Designing a nanobody against a TusA-related sulfurtransferase

The target is a TusA-related sulfurtransferase from Gammaproteobacteria: MFDEKSELQPDQCLDARGLACPLPLLRAKVALNGMQSGQLLYLVATDAGSQRDIARFAELAGHELLQAEEREGEFHYWLRKA

The starting nanobody, numbered sequentially along its chain, is: QVQLVESGGALVQPGGSLRLSCAASGFTRKILIARWYRQAPGKEREWVAGMMYPNGRTSYEDSVKGRFTISRDDARNTVYLQMNSLKPEDTAVYYCNVINNRSYWGQGTQVTVSS

Predicted starting complex, target first:
Amino acid sequence: MFDEKSELQPDQCLDARGLACPLPLLRAKVALNGMQSGQLLYLVATDAGSQRDIARFAELAGHELLQAEEREGEFHYWLRKA
Amino acid sequence: QVQLVESGGALVQPGGSLRLSCAASGFTRKILIARWYRQAPGKEREWVAGMMYPNGRTSYEDSVKGRFTISRDDARNTVYLQMNSLKPEDTAVYYCNVINNRSYWGQGTQVTVSS
């Protein structure tokens, strides 16, 4: 179960605010490629298209999208590398 | 050059208080998460507290909840850990950790709680 303590303990972070699709997804792919299985990536983006892109990518690549939230025009994602 | 410098560690009696500081300099990217860890002799480093900058959320390890408070001063680019009601089991080296697209660690500051 993903909880508030885990939310604050990612192994890598990515600031993708201000980037338009497909850049948030592409940057997330690069970050995850450099990570080990079981590690946690947190990223934040401002392009609403990232919601669909990130969710579909996680499903297709087998990564686990542990949490996604929208707050004040910013989209936050926590992904666990497969 | 990115630098994190912790300060404020001291010897204090049980029940006392300390405020740790972590001064950040040389960052060219925005901080996304700040955290405090501690490591007692012979033990693994453990997470103590964290703060997420974009949404302002904080969280604490159960044994320190209600006694420790993480905070920040953006004008000084500094992260704090206010530690109240200190106990001997809080004795450890405390490390500041800051994350943007990379993780950065300070050198640590010693806190000793002993009568």
């Amino acid at each position: 179960m993903f909880d508030e303590k885990s939310e604050l303990q990612p192994d890598q972070c990515l600031d993708a605010r201000g980037l338009a699709c497909p850049l948030p997804l592409l940057r997330a792919k690069v970050a995850l490629n450099g990570m080990q299985s079981g590690q946690l990536l947190y990223l934040v983006a401002t392009d609403a298209g990232s919601q669909r892109d990130i969710a579909r990518f996680a499903e297709l690549a087998g990564h686990e999208l542990l949490q996604a939230e929208e707050r004040e025009g910013e989209f936050h994602y926590w992904l666990r590398k497969a | 050059q990115v630098q994190l410098v912790e300060s404020g560690g001291a010897l204090v009696q049980p029940g006392g208080s300390l405020r740790l500081s972590c001064a950040a300099s040389g960052f060219t990217r925005k901080i996304l998460i700040a955290r405090w860890y501690r490591q007692a002799p012979g033990k693994e480093r453990e997470w103590v507290a964290g703060m997420m900058y974009p949404n302002g959320r904080t969280s604490y390890e159960d044994s320190v909840k209600g006694r420790f408070t993480i905070s920040r001063d953006d004008a000084r680019n500094t992260v704090y850990l206010q530690m109240n009601s200190l106990k001997p089991e809080d004795t450890a080296v405390y490390y500041c950790n800051v994350i943007n697209n990379r993780s950065y660690w300070g050198q640590g500051t010693q806190v000793t709680v002993s009568s």

Every structure and binding outcome here is a computer prediction, and none has been measured.

Round 1. The binder's N55, in CDR2, rests against the target's R71. What happens when N55G takes its side chain away? Prediction: The variant ranks far below the starting design, which remains the baseline. The model finds no reliable way to dock it. Glycine may give up a useful contact with R71 and also loosen the loop.

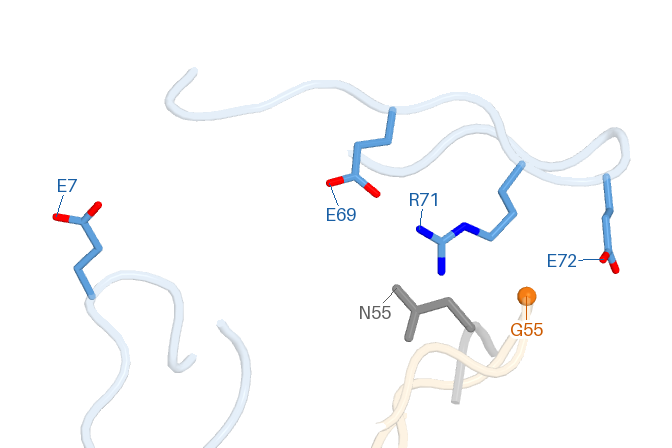
N55G near the target's E7, E69, R71 and E72, with the old side chain in gray, the new residue in orange and target residues in blue. Throughout, dashed lines are the polar contacts of just the one model drawn; the text goes by what most predictions agree on, which may be fewer bonds.

Round 2. T58, further along CDR2, only grazes the target's L8. How does the binder take to proline there, T58P? Prediction: The substitution is expected to reduce affinity sharply, and it is dropped. No dependable complex emerges. So faint a contact hardly explains this; more likely, proline's ring and missing amide hydrogen disturb the binder's backbone.

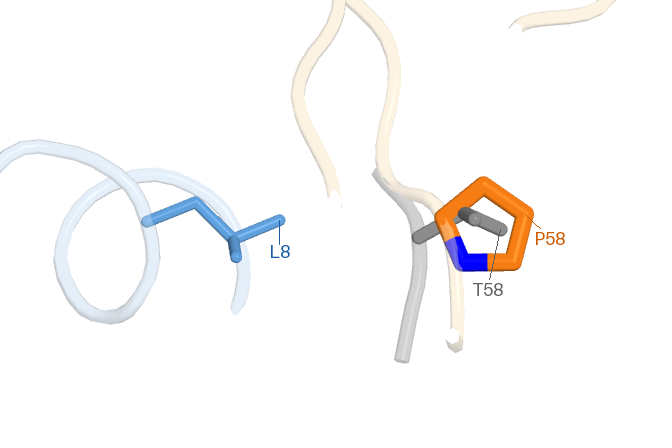
T58P overlaid on the baseline pose, beside the target's L8.

Round 3. The binder's G50, at the start of CDR2, is also in faint contact with the target's L8. What does a carboxylate do here, in G50D? Prediction: By the model, this variant is much less likely to bind, so the baseline stands. Its placement on the target is uncertain. Aspartate probably brings both bulk and charge into a tight space beside a hydrophobic side chain.

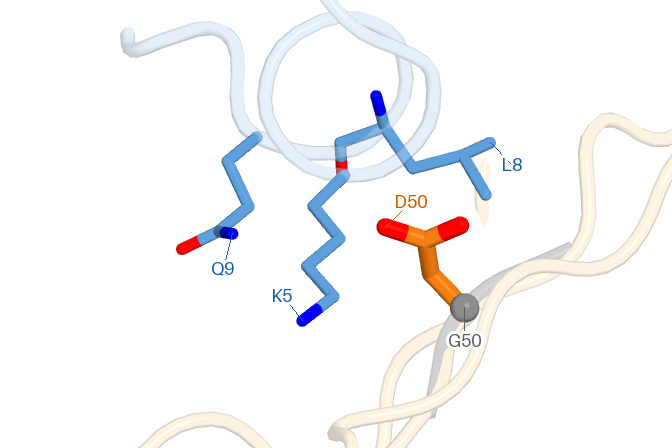
G50D overlaid on the baseline pose, with the target's K5, L8 and Q9.

Round 4. In CDR1, L32 lies against the target's C13, L14, D15 and Y42, while I33 meets its P10 and C13. What comes of enlarging one and trimming the other, L32Y+I33V? Prediction: A much weaker binder is expected, and neither substitution is kept. The model cannot settle on a binding mode. Tyrosine's rigid ring may fit poorly, or valine may be too short, but the two effects cannot be separated.

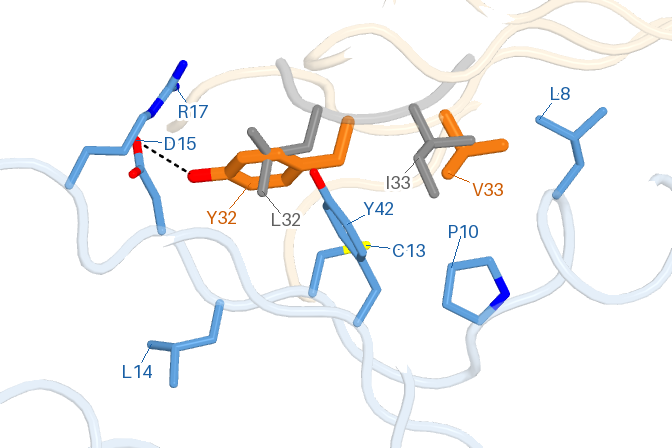
L32Y+I33V with the target's L8, P10, C13, L14, D15, R17 and Y42.

Round 5. The binder's I33 sits on the target's P10 and C13, and M52 in CDR2 spans the target's E7, L8, Y42 and W78. How does leucine fare at both positions, I33L+M52L? Prediction: The pair ranks far higher and becomes the baseline. L33 keeps the old contacts and also reaches L8, while L52 narrows its contacts to the aromatic Y42 and W78. The binder's P54 now meets the target's Y42 as L32 leaves it, and S59 gains the target's L8. The hydrophobic surfaces seem to mesh better, though neither leucine can be credited alone.

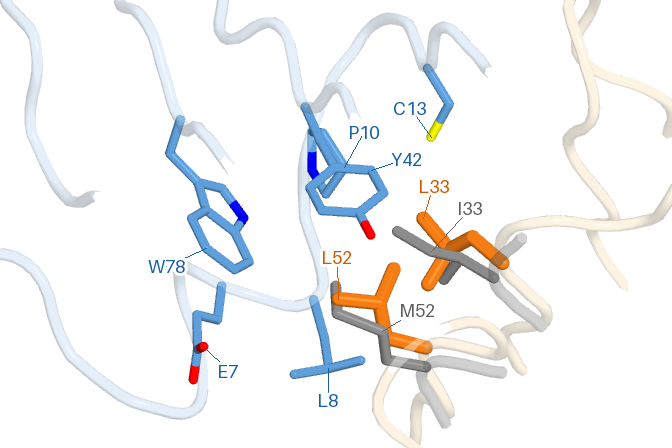
I33L+M52L with the target's E7, L8, P10, C13, Y42 and W78.

Round 6. The small S59 of CDR2 now nestles against the target's E4 and L8. What follows from putting an aromatic ring there, S59Y? Prediction: This is predicted to be severely damaging and is not retained. Y59 contacts the target's K5 and L8, and the binder's W47 trades its contact with K5 for a hydrogen bond to the target's Q9. Meanwhile L33 loses the target's L8, and the binder's R35 loses its hydrogen bond to that residue's backbone. The ring plausibly pushes the target's helix away from these partners.

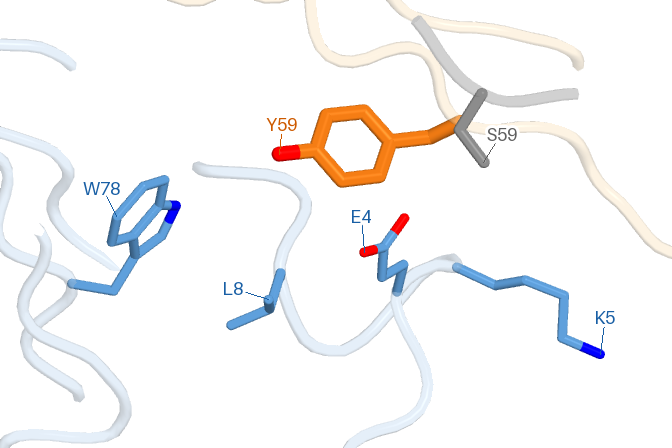
S59Y with the target's E4, K5, L8 and W78.

Round 7. G56, in the CDR2 loop, makes no lasting contact with the target. What is the effect of G56D? Prediction: The variant ranks far lower, leaving the baseline as it is. D56 makes no lasting contact either, yet the binder shifts. Its L32 moves from the target's C13 and L14 to Y42 and V44, L33 loses C13, and R57 comes near the target's like-charged R71. Glycine may permit a turn that aspartate makes less readily.

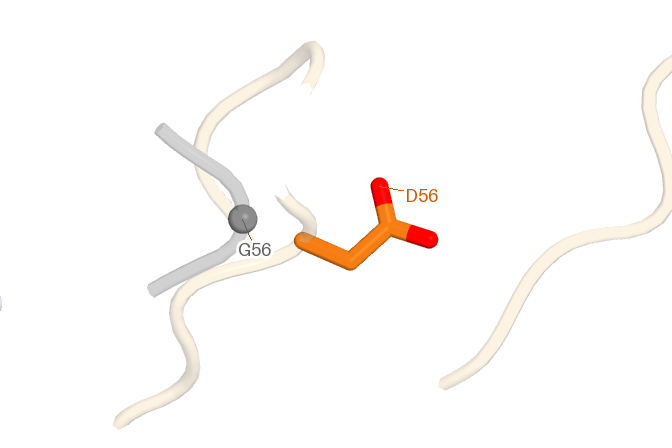
G56D, with the earlier binder overlaid on the variant's pose and no target residue near enough to draw.

Round 8. N100, in CDR3, just brushes the target's C13. How does the shorter polar side chain of N100S compare? Prediction: It is expected to enhance affinity, and it joins the baseline. S100 brushes C13 just as lightly, and the binder's N55 loses a hydrogen bond to the target's E69. The contacts do not explain the gain.

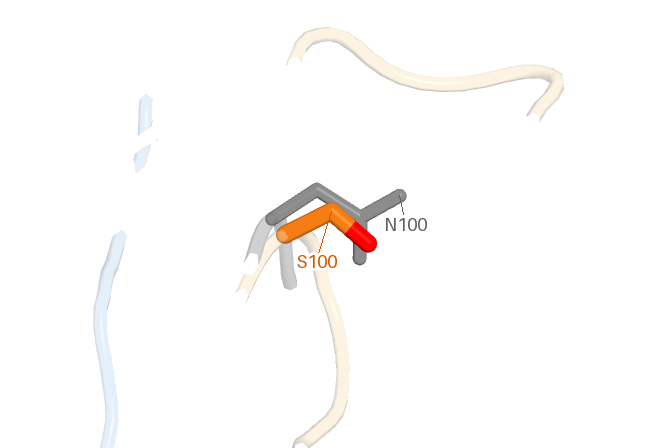
N100S, with no target residue near enough to draw.

Round 9. The binder's G50 lies at the edge of the target's L8, and S59 touches the target's E4 and L8. What happens when both grow, in G50L+S59T? Prediction: The model makes binding much less likely, and both are discarded. L50 only skims the target's L8, Q9 and P10, and T59 holds no steady contact. The binder's R35 swaps its hydrogen bond to the L8 backbone for one to Q9, and R57 loses its salt bridge to the target's E7. Crowding would fit rounds 3 and 6 too, although either substitution could be responsible here.

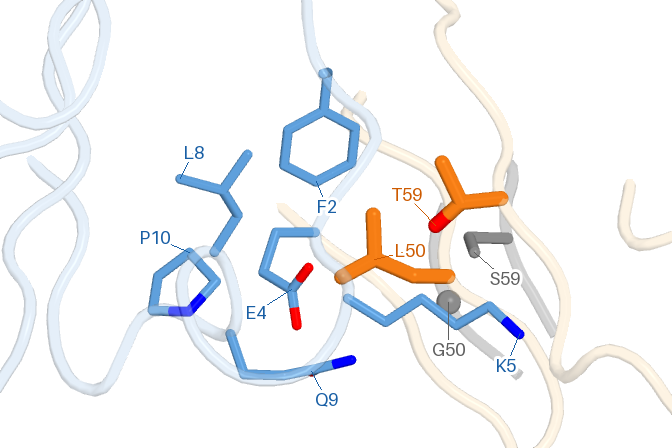
G50L+S59T with the target's F2, E4, K5, L8, Q9 and P10.

Round 10. I99 in CDR3 leans on the target's C13. Where does I99P leave the design? Prediction: It is expected to be a weaker binder, so isoleucine stays. P99 still meets C13, and the binder's L32 even adds the target's Y42 and V44. The contacts give no clear cause, though proline may constrain CDR3 unfavorably.

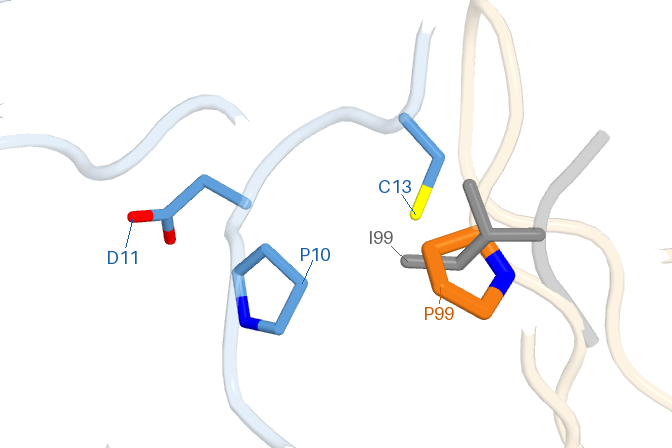
I99P with the target's P10, D11 and C13.

Round 11. In CDR2, P54 rests on the target's Y42 and V44, and T58 lightly touches the target's E4. What about removing one proline and adding another, P54L+T58P? Prediction: The pair ranks far below the baseline and is set aside. No trustworthy docking results. T58P alone did the same to the starting design, so it may be sufficient here, and we learn little about P54L.

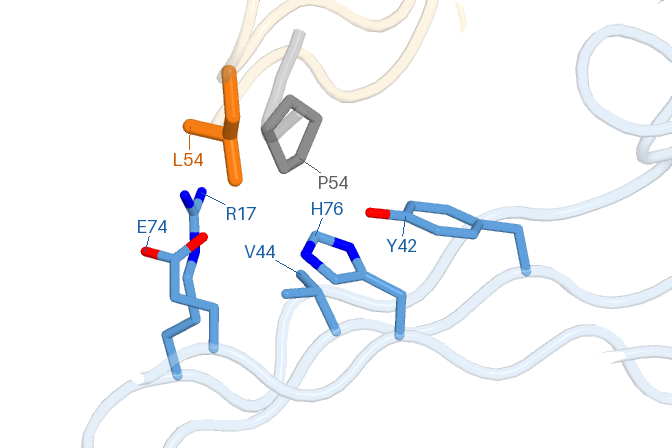
P54L overlaid on the baseline pose, with the target's R17, Y42, V44, E74 and H76.

Round 12. R35, in CDR1, hydrogen-bonds to the target's backbone at L8 and P10. How does lysine, with the same charge, behave in R35K? Prediction: A large loss of affinity is expected, and arginine remains. K35 makes only glancing contact with the target's L8 and Q9, and the backbone bonds vanish, although the binder's R57 now lies against the target's E7. Arginine's longer reach and broad guanidinium group can bridge backbone carbonyls in a way that lysine's single amine apparently cannot.

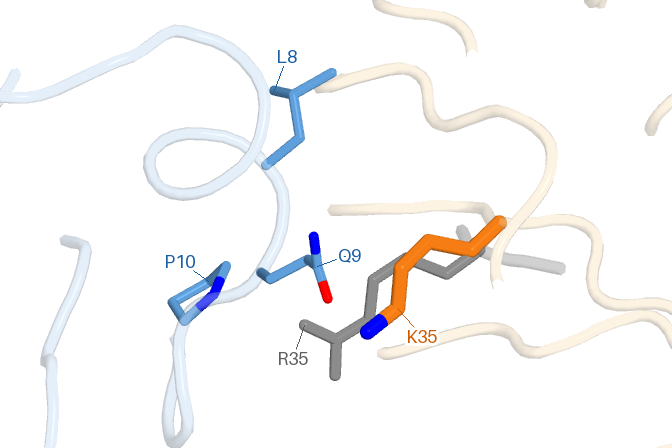
R35K with the target's L8, Q9 and P10.

Round 13. The binder's P54 sits on the target's Y42 and V44, while N101 in CDR3 is in marginal contact with the target's Q12. What does P54L+N101H do? Prediction: The combination is predicted to be highly damaging and is not carried forward. L54 moves to the target's E69, R71 and H76, with a backbone hydrogen bond to R71, and H101 meets the target's D15. The binder's R29 gains a salt bridge to D15 and a hydrogen bond to the backbone of the target's R17, whose positive charge it also approaches. But L32 comes off the target's C13, L14 and D15. The new contacts seem a poor exchange for that packing, whichever substitution drives the rearrangement.

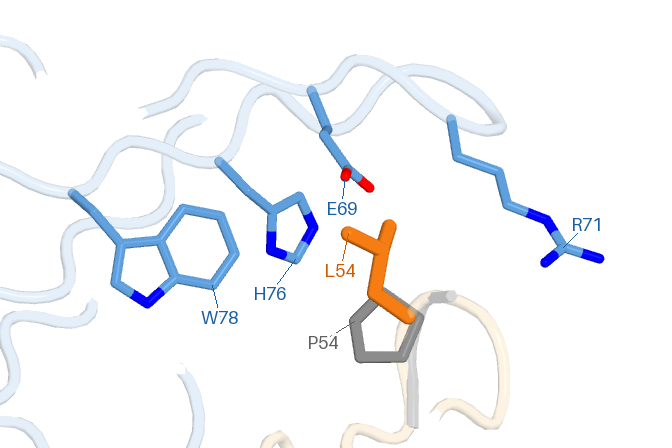
P54L with the target's E69, R71, H76 and W78, the earlier binder overlaid on the variant's pose.

Round 14. The binder's L32 covers the target's C13, L14 and D15. How does an unbranched hydrophobic side chain do, in L32M? Prediction: This variant ranks higher and takes over as the baseline. M32 keeps C13 and D15 and exchanges L14 for Y42. The binder's P54 gains the target's R17, while R57 draws near the like-charged R71. Flexible methionine may follow this surface better than leucine, or than the tyrosine tried alongside I33V.

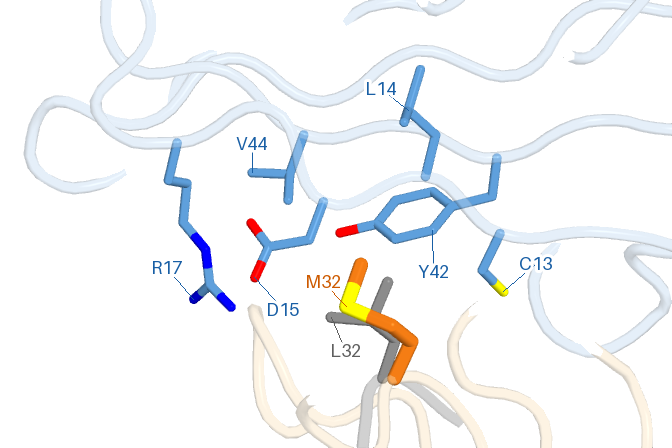
L32M with the target's C13, L14, D15, R17, Y42 and V44.

Round 15. The binder's T58 only grazes the target's E4. What does a larger, nonpolar residue change, in T58L? Prediction: The substitution is predicted to be tolerated, ranking about level with the baseline, which keeps threonine. L58 has no persistent target contact. This side chain seems to matter little, which supports a backbone explanation for proline's effect.

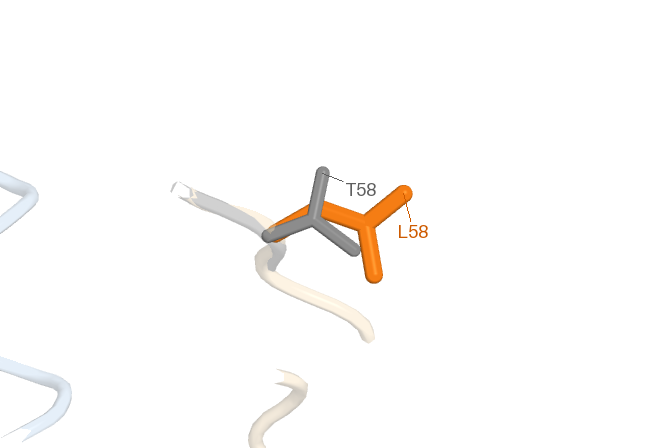
T58L, with no target residue near enough to draw.

Round 16. The binder's R35 bonds to the target's backbone at L8 and P10. R57 in CDR2 lies along the target's E7, forms salt bridges with E7 and E69, and sits near R71. What happens when both arginines are replaced, R35T+R57K? Prediction: This is expected to be a far weaker binder, and the baseline is unchanged. The model offers no credible complex. Threonine is probably too short to make R35's bonds, which could account for the result and leaves R57K unjudged.

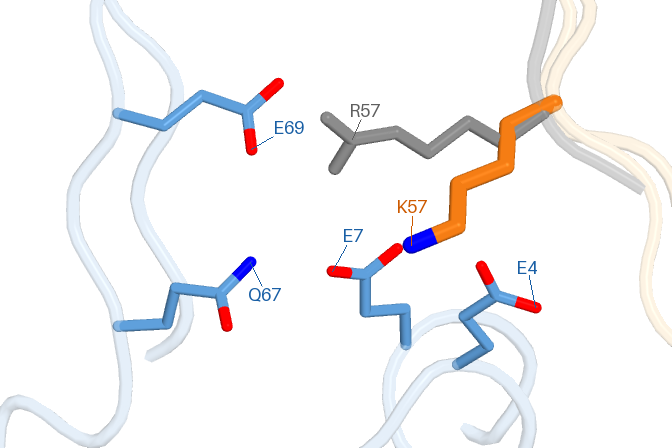
R57K overlaid on the baseline pose, with the target's E4, E7, Q67 and E69.

Round 17. The binder's N55 now takes part in a backbone hydrogen bond with the target's R71. How does the same amide on a longer side chain fare, in N55Q? Prediction: It ranks far lower and is not adopted. Its docking is unresolved. Since glycine also fares badly, this turn may depend on asparagine's particular length and backbone preferences.

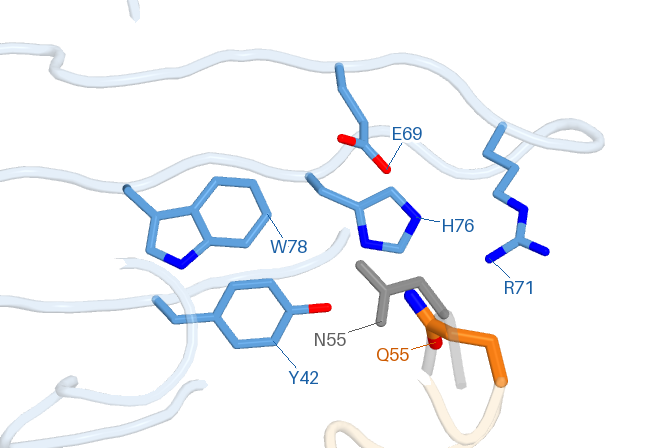
N55Q overlaid on the baseline pose, with the target's Y42, E69, R71, H76 and W78.

Round 18. The binder's R35 still hydrogen-bonds to the backbone of the target's L8 and P10. What does a hydrophobic residue do in its place, in R35I? Prediction: Binding becomes much less likely, by the model, and the baseline holds. No convincing pose is found. Isoleucine's side chain cannot donate hydrogen bonds, so this result, like the lysine and threonine variants, points to a need for arginine's guanidinium.

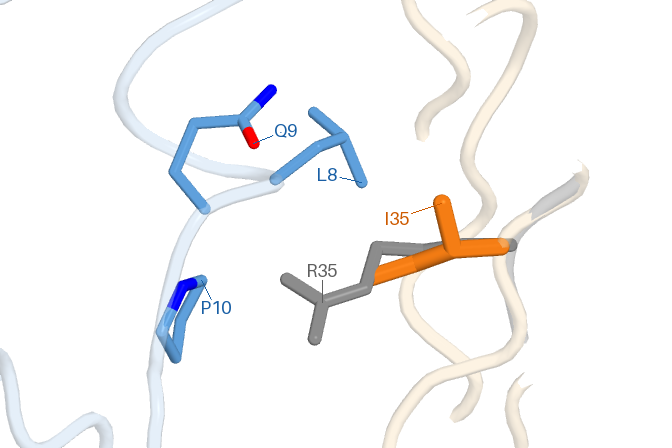
R35I overlaid on the baseline pose, with the target's L8, Q9 and P10.

The best design carries L32M+I33L+M52L+N100S. It ranks far above the start, and its interface is predicted with confidence: QVQLVESGGALVQPGGSLRLSCAASGFTRKIMLARWYRQAPGKEREWVAGMLYPNGRTSYEDSVKGRFTISRDDARNTVYLQMNSLKPEDTAVYYCNVISNRSYWGQGTQVTVSS

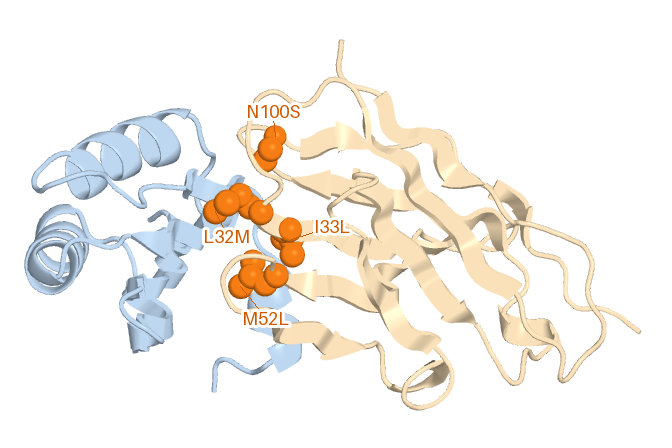
The whole final complex, with the target in pale blue, the binder in pale orange and the side chains that differ from the start as orange spheres.

What does this target want from a binder? The predictions favor aliphatic side chains over its L8, P10, C13, Y42 and W78: methionine at binder position 32, leucines at 33 and 52 (tested only together), and isoleucine over proline at 99. They favor arginine at 35, bonded to the target's backbone at L8 and P10, and asparagine at 55, next to the target's R71. Serine is preferred to asparagine at 100, for reasons the contacts leave open.

Around this core, the modelled binder sets P54 on the target's R17, Y42 and V44, R57 between E7 and E69, W47 against K5 and Q9, and D62 in a salt bridge with K5. None of these four is tested alone.

The predictions argue against bulk at binder positions 50 and 59 beside the target's L8, where glycine and serine do best, against aspartate in place of G56, and against proline at 58, although leucine is tolerated there. They also discourage treating similar residues as interchangeable: lysine for R35 and glutamine for N55 each carry a large predicted cost.